An isoleucine on a helix of the target, a DUF3343 domain-containing protein from Anaerococcus, lies at the heart of this binding site. Its own helix also presents a threonine, a serine, a leucine and two glutamates, and the neighbouring strands add a nonpolar patch of proline and leucines.

Target sequence: MKGGFMNVVVGFDTTSEAILTEEFFKEKDLKGELIPIPDELGAGCGLCYKFFTDNEEEIRKIMEENELSFSIIKVMEV

Starting design, a 77-residue minibinder: PSIYDIMKKFIEKLKEYDKEIADELEEILNQGDDDEVYRRILRKAQRFAREAENEVAKLLLQGMVADLRAYLERRAQ

Structure prediction before any mutation:
Amino acid sequence: MKGGFMNVVVGFDTTSEAILTEEFFKEKDLKGELIPIPDELGAGCGLCYKFFTDNEEEIRKIMEENELSFSIIKVMEV
Amino acid sequence: PSIYDIMKKFIEKLKEYDKEIADELEEILNQGDDDEVYRRILRKAQRFAREAENEVAKLLLQGMVADLRAYLERRAQ
Repeated sequence: MKGGFMNVVVGFDTTSEAILTEEFFKEKDLKGELIPIPDELGAGCGLCYKFFTDNEEEIRKIMEENELSFSIIKVMEV
Repeated sequence: PSIYDIMKKFIEKLKEYDKEIADELEEILNQGDDDEVYRRILRKAQRFAREAENEVAKLLLQGMVADLRAYLERRAQ
């Protein structure tokens, strides 16, 4: 099975939201990186945050509990 | 977070991709926390976004422009 390389990718309405998200997660075990928006996600602010996990529920819960704004969250191959 | 804080975060991140542009914008931001400073940064960031070769730097600059435009438009009301 070729699984295990799927990643949670978060899209934003503003680039500042992406940067604030990176800052919040910088000191957590759930690190990630800023990436250009993947073609599959279409138009947006141009930057997304890619987590090195496929656990969407965990990421969504943490972001919502900490009031981190986002426009879309999706598990995808990046 | 204030617009000043947001611009500082953009500039700090930008240093990873284009230090010369980031340092120039930081020098302007150090002049104050007022709309004239933000209009200057807006004009510079727009120019740099067109000229930048690094894709992430270009996207960061476009984000700075978008946030500054929204901020300044709200204050002009």

Every complex described here is a computed model, and every outcome is a prediction drawn from such models, not a measurement.

The binder meets the site with two helices. From helix 1, F10 rests against target T15, S16 and I19, while K9 and K13 form salt bridges with target E23 and E22, respectively. From helix 4, L59 and L60 together cover target I19, P36, G46 and L47, and D67 hydrogen bonds to target S16. All mutations are in the binder, and each mutant is made from the best design so far and compared with it.

K19P, in helix 2, scores about level with the starting design and is not kept. Neither lysine nor proline makes a lasting contact with the target here. Proline often disrupts helices, so this tie says little about its effect on the binder's own stability.

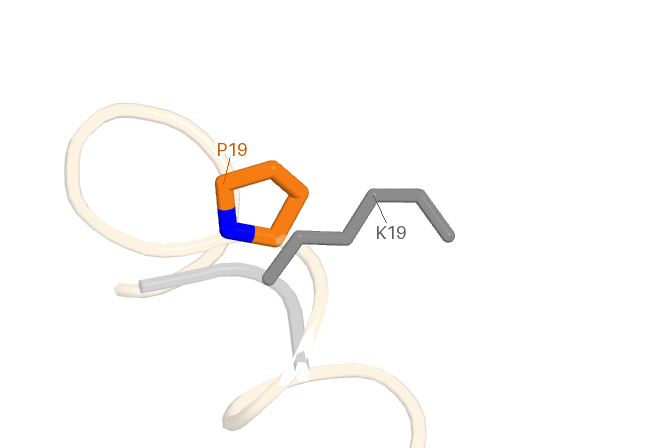
K19P, with the old side chain gray and the new one orange; target residues, blue in other close-ups, are too distant to be drawn. The close-ups each come from a single predicted structure, whose polar contacts are dashed; the text counts only contacts that most of the models share.

D67H, in helix 4, is a poorer predicted binder. Aspartate hydrogen bonds to target S16, whereas the histidine mutant cannot be placed reliably. The bulkier ring may be a bad match for that small polar partner, and D67 stays.

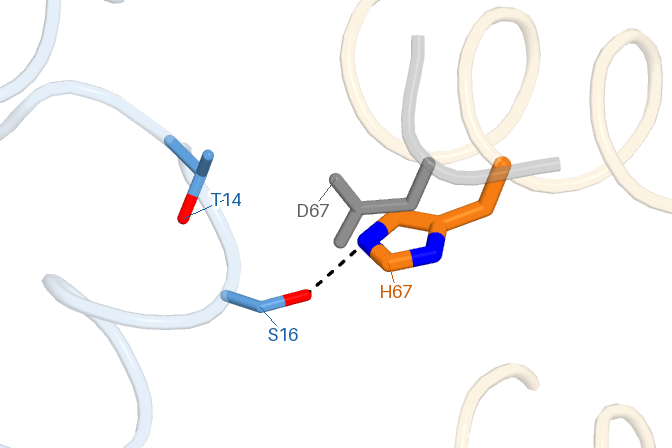
D67H with target T14 and S16.

L59I, in helix 4, comes out ahead in the prediction and is carried forward. Isoleucine touches the same target residues as leucine: P36, G46 and L47. A salt bridge also appears between binder E16 and target K26. The gain could come from that pair or from a subtly different fit of the branched side chain.

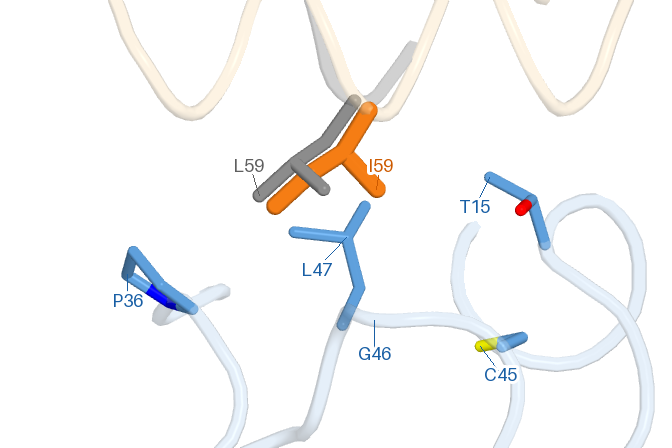
L59I among target T15, P36, C45, G46 and L47.

V56M, a turn earlier in helix 4, scores far above the best design so far and is kept. Valine reaches only target P36, but methionine reaches both P36 and L47. Its longer, flexible side chain probably covers more of the nonpolar strand patch. The salt bridge from binder E16 to target K26 disappears, which suggests that this pair is dispensable.

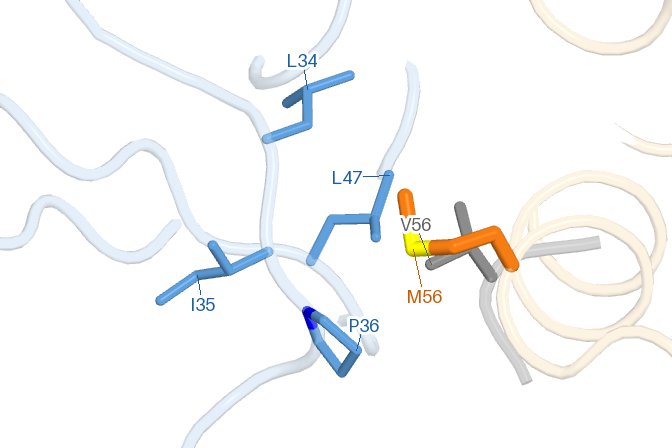
V56M beside target L34, I35, P36 and L47.

G63A, also in helix 4, comes out far behind in the prediction. Glycine just grazes target T15, and with alanine the model finds no dependable arrangement of the complex. Alanine usually suits a helix better than glycine, but where a backbone passes close to its partner, even a methyl group may not fit. G63 stays.

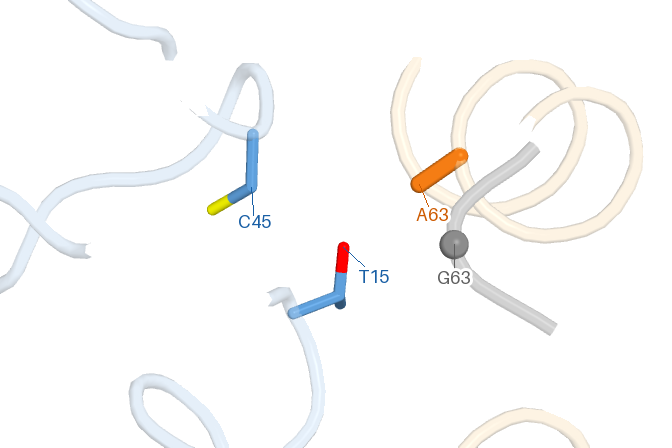
G63A near target T15 and C45.

The mutant combining F10Q, M56I and L60N is a much poorer predicted binder and is dropped. Beforehand, F10 lies against target T15, S16 and I19, M56 against target P36 and L47, and L60 against target I19. The new contacts are too uncertain to describe. Polar amides facing I19 and a shorter reach from position 56 are plausible costs, but their shares cannot be separated.

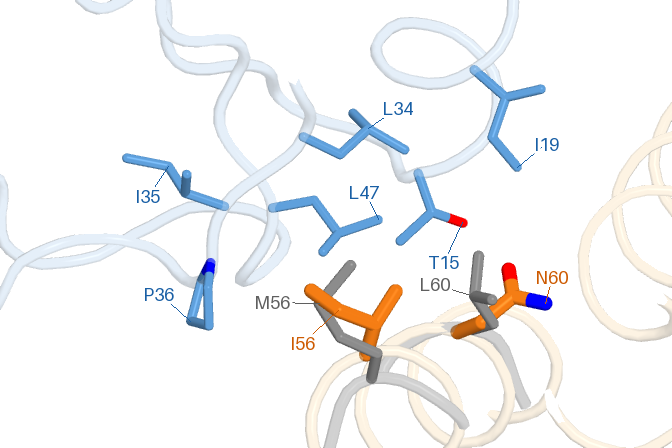
M56I and L60N with target T15, I19, L34, I35, P36 and L47.

K9H, I59M and L60D together score far below the best design so far, and none is retained. The original K9 touches target L20 and pairs with E23, while I59 covers the strand patch and L60 meets target I19. The mutant has no trustworthy placement. Burying aspartate against isoleucine should be costly, and mostly neutral histidine is a weak stand-in for lysine in a salt bridge, though no single mutation can be blamed.

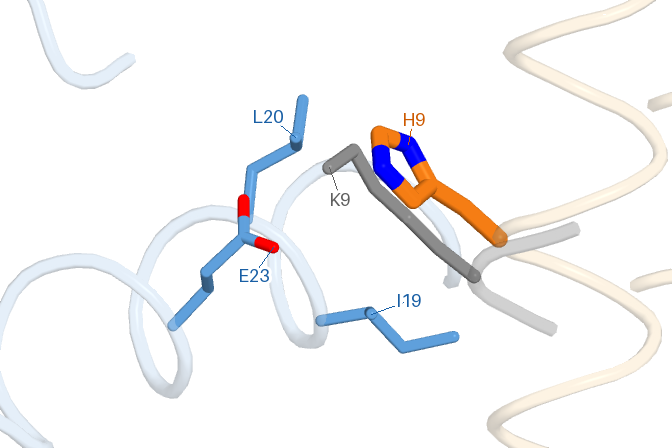
K9H, with the mutant laid onto the earlier design's pose, near target I19, L20 and E23.

E53K, in a binder loop, leaves the prediction essentially unchanged and is not adopted. Neither side chain engages the target steadily, which probably explains why even a charge reversal matters so little.

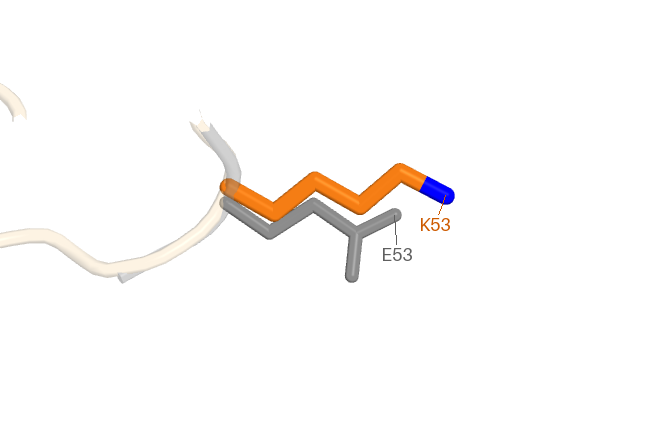
E53K, with no target residue near enough to be drawn.

F10Y, in helix 1, roughly ties with the best design so far. Tyrosine keeps the ring's contacts with target T15, S16 and I19 and adds a hydrogen bond to the S16 backbone. A hydroxyl entering an interface gives up bonds to water, so the new bond may simply repay that cost. F10 stays.

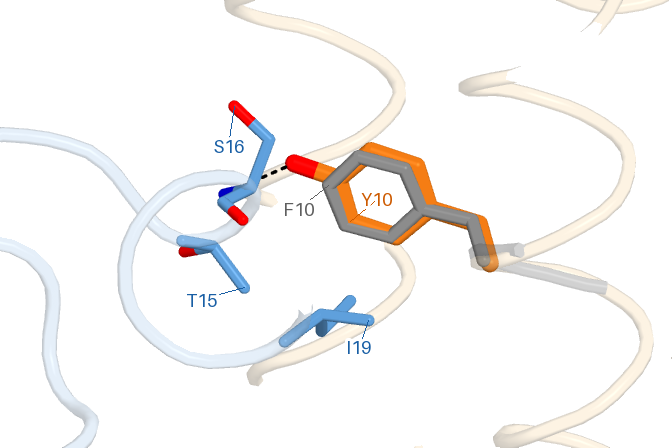
F10Y against target T15, S16 and I19.

I6M, a turn earlier in helix 1, is a better predicted binder and is carried forward. Isoleucine only brushes target S16, whereas methionine settles against both S16 and L20. As at position 56, a longer unbranched side chain seems to reach surface that a beta-branched one misses.

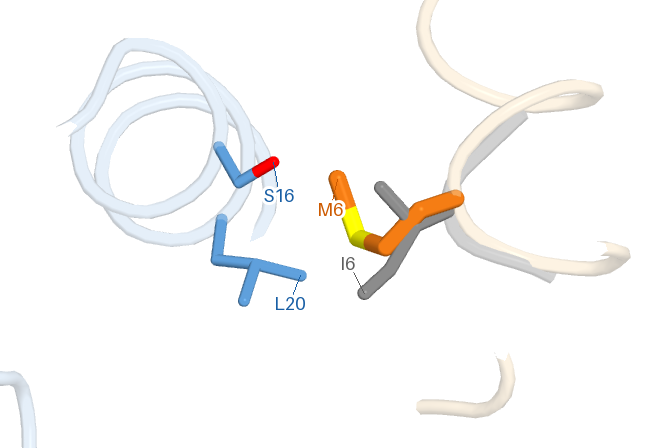
I6M with target S16 and L20.

D34S, in a binder loop, comes out about even in the prediction and is not kept. Aspartate has no persistent target contact to lose, and serine gains none.

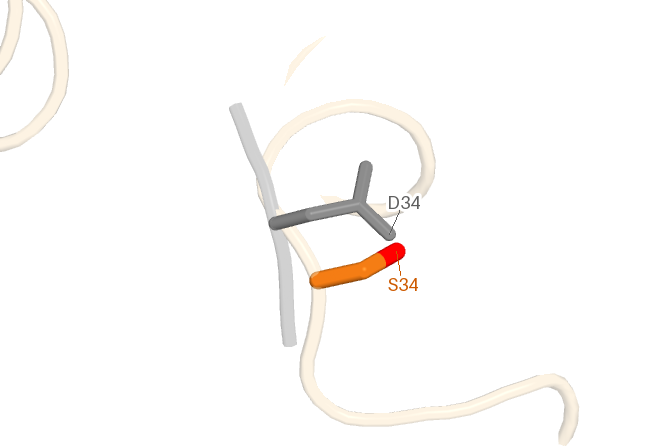
D34S, with no target residue within drawing distance.

M6K scores far below the best design so far. Methionine's packing against target S16 and L20 dwindles to a glancing touch on S16, and binder P1 also loses its contact with target L20. Lysine is long and flexible too, so length alone is not enough: this spot appears to favor a side chain that is nonpolar to its tip. M6 stays.

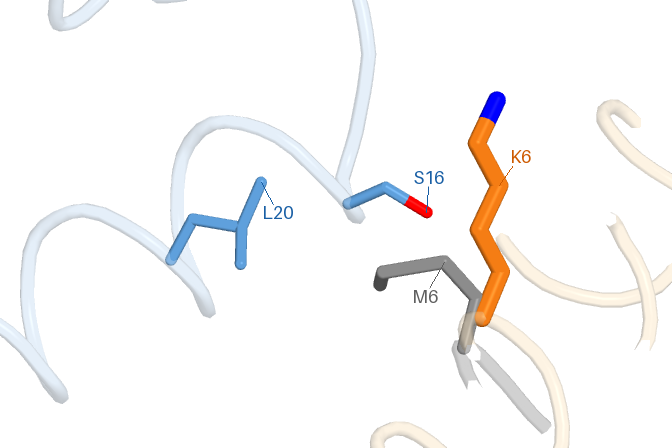
M6K with target S16 and L20.

E55Q, in helix 4, is about as good a predicted binder as its parent and is not adopted. Glutamate and glutamine both lean on target P36, so the contact probably depends on their shared shape more than on charge.

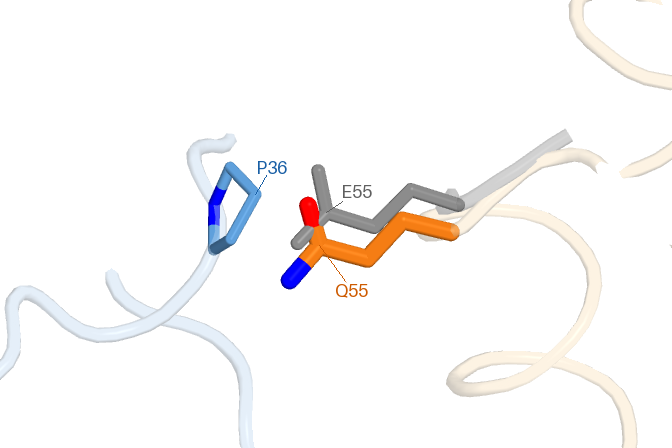
E55Q beside target P36.

The combination of P1V, K9L and L60F comes out behind in the prediction and is set aside. V1 touches target L20 as proline does. L9 meets target I19 and E23 but gives up the L20 contact and the E23 salt bridge. F60 extends beyond target I19 to T15, L34 and L47. Nearby, binder M6 gains target I19, and binder K13 trades target L34 for packing against I19 and E22. Wider contact thus guarantees nothing. The lost charge pair or crowding by the ring could be responsible, but this mutant cannot distinguish them.

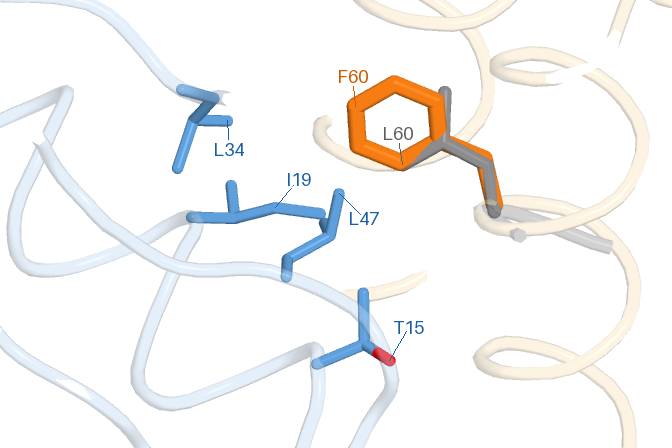
L60F among target T15, I19, L34 and L47.

D67N scores on a par with the best design so far, and aspartate is retained. Asparagine preserves the hydrogen bond to target S16. Taken with D67H, this suggests that a compact hydrogen bonding group matters more here than a negative charge.

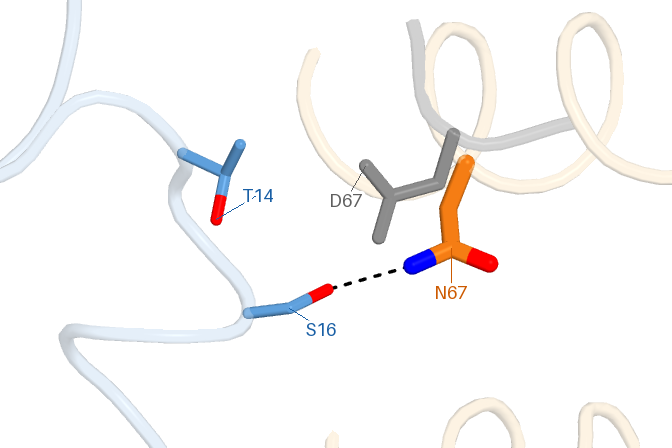
D67N with target T14 and S16.

F10M, M56Q and L60Q together make a far poorer predicted binder, which is dropped. In the parent, F10 contacts target T15 and I19, M56 spans target L34, P36 and L47, and L60 meets target I19. How the mutant would sit is unresolved. Glutamine has roughly methionine's reach but ends in a polar amide, probably a poor partner for these nonpolar residues. Losing the aromatic ring may also contribute.

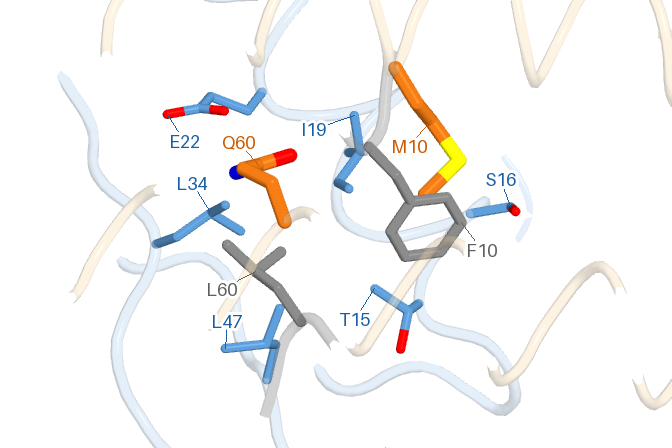
F10M and L60Q with target T15, S16, I19, E22, L34 and L47.

The mutant carrying M6K, F10L and L60T comes out far behind in the prediction and is not kept. L10 still contacts target T15 and I19, but T60 leaves I19 and only skims target T15 and L47. K6 hardly reaches target S16, and both it and binder P1 lose target L20, although binder K13 picks up target I19. Since M6K causes a large drop by itself, the effects of the other two mutations remain unclear.

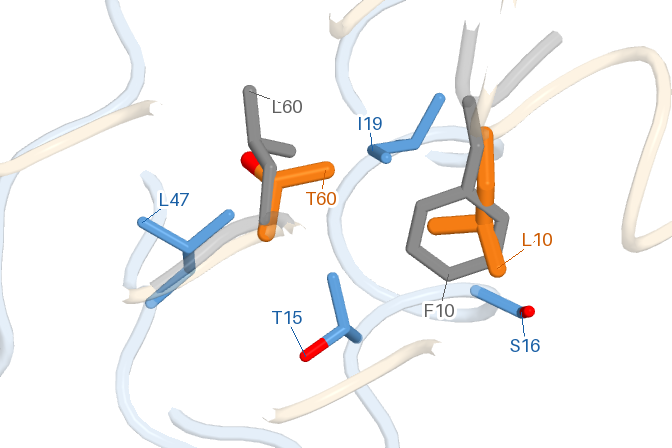
F10L and L60T with target T15, S16, I19 and L47.

K15R, I59L and L60M together score above the best design so far, and all three are kept. Position 15, in helix 1, has no stable target contact with either side chain. L59, restored to its starting identity, holds target P36 and L47 but loses G46. M60 keeps target I19 and adds L47, linking the helix to the strand patch. Binder K13 also gains packing against target E22, and binder D67 adds a hydrogen bond to the backbone of target S16. Methionine's flexible reach is a plausible explanation, but no mutant tests L60M alone.

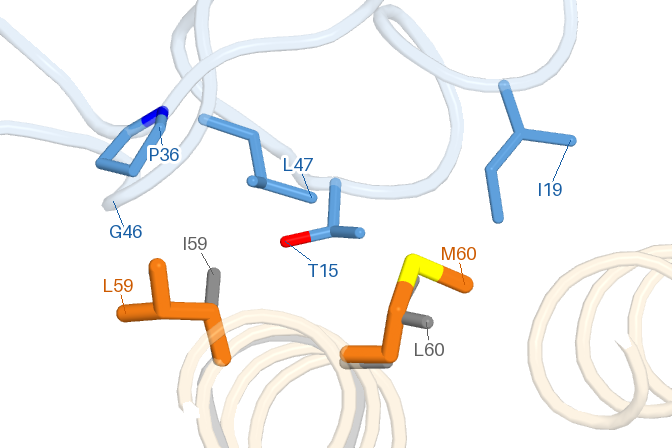
I59L and L60M among target T15, I19, P36, G46 and L47.

This mutant is the best design overall. It differs from the start by I6M, K15R, V56M and L60M, and it is a far better predicted binder, with a confidently modelled interface.

Final sequence: PSIYDMMKKFIEKLREYDKEIADELEEILNQGDDDEVYRRILRKAQRFAREAENEMAKLMLQGMVADLRAYLERRAQ

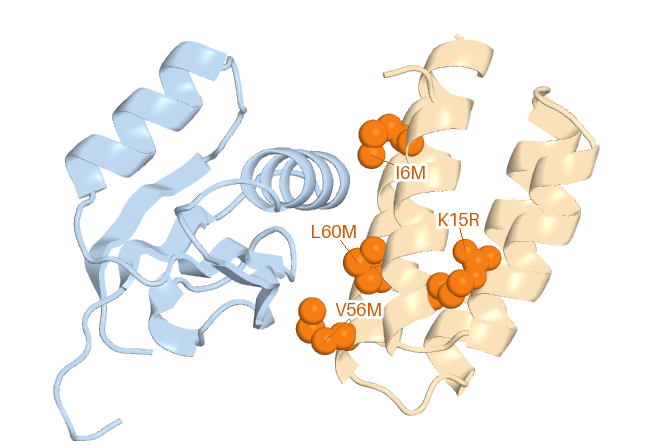
The whole final complex, with the target pale blue, the binder pale orange and the side chains that differ from the start as orange spheres.

Against this target, the predictions favor nonpolar side chains with enough reach to cover both the helix and the strands. On binder helix 1, that means methionine at 6 for target S16 and L20, and phenylalanine or tyrosine at 10 for target T15, S16 and I19. On helix 4, it means methionine at 56 for target L34, P36 and L47, leucine or isoleucine at 59 for target P36 and L47, and methionine or leucine at 60 for target I19. Around this core, the favored design keeps lysines at 9 and 13 opposite target E23 and E22, glycine at 63 beside target T15, and aspartate at 67 for target S16, where asparagine does about as well.

The predictions disfavor lysine at 6, even the small added bulk of alanine at 63, and histidine at 67. Polar or charged replacements at 56 and 60, glutamine at 10 and loss of the lysine at 9 also look best avoided, though that evidence comes only from combined mutations. Single mutations away from the interface make little difference to predicted binding.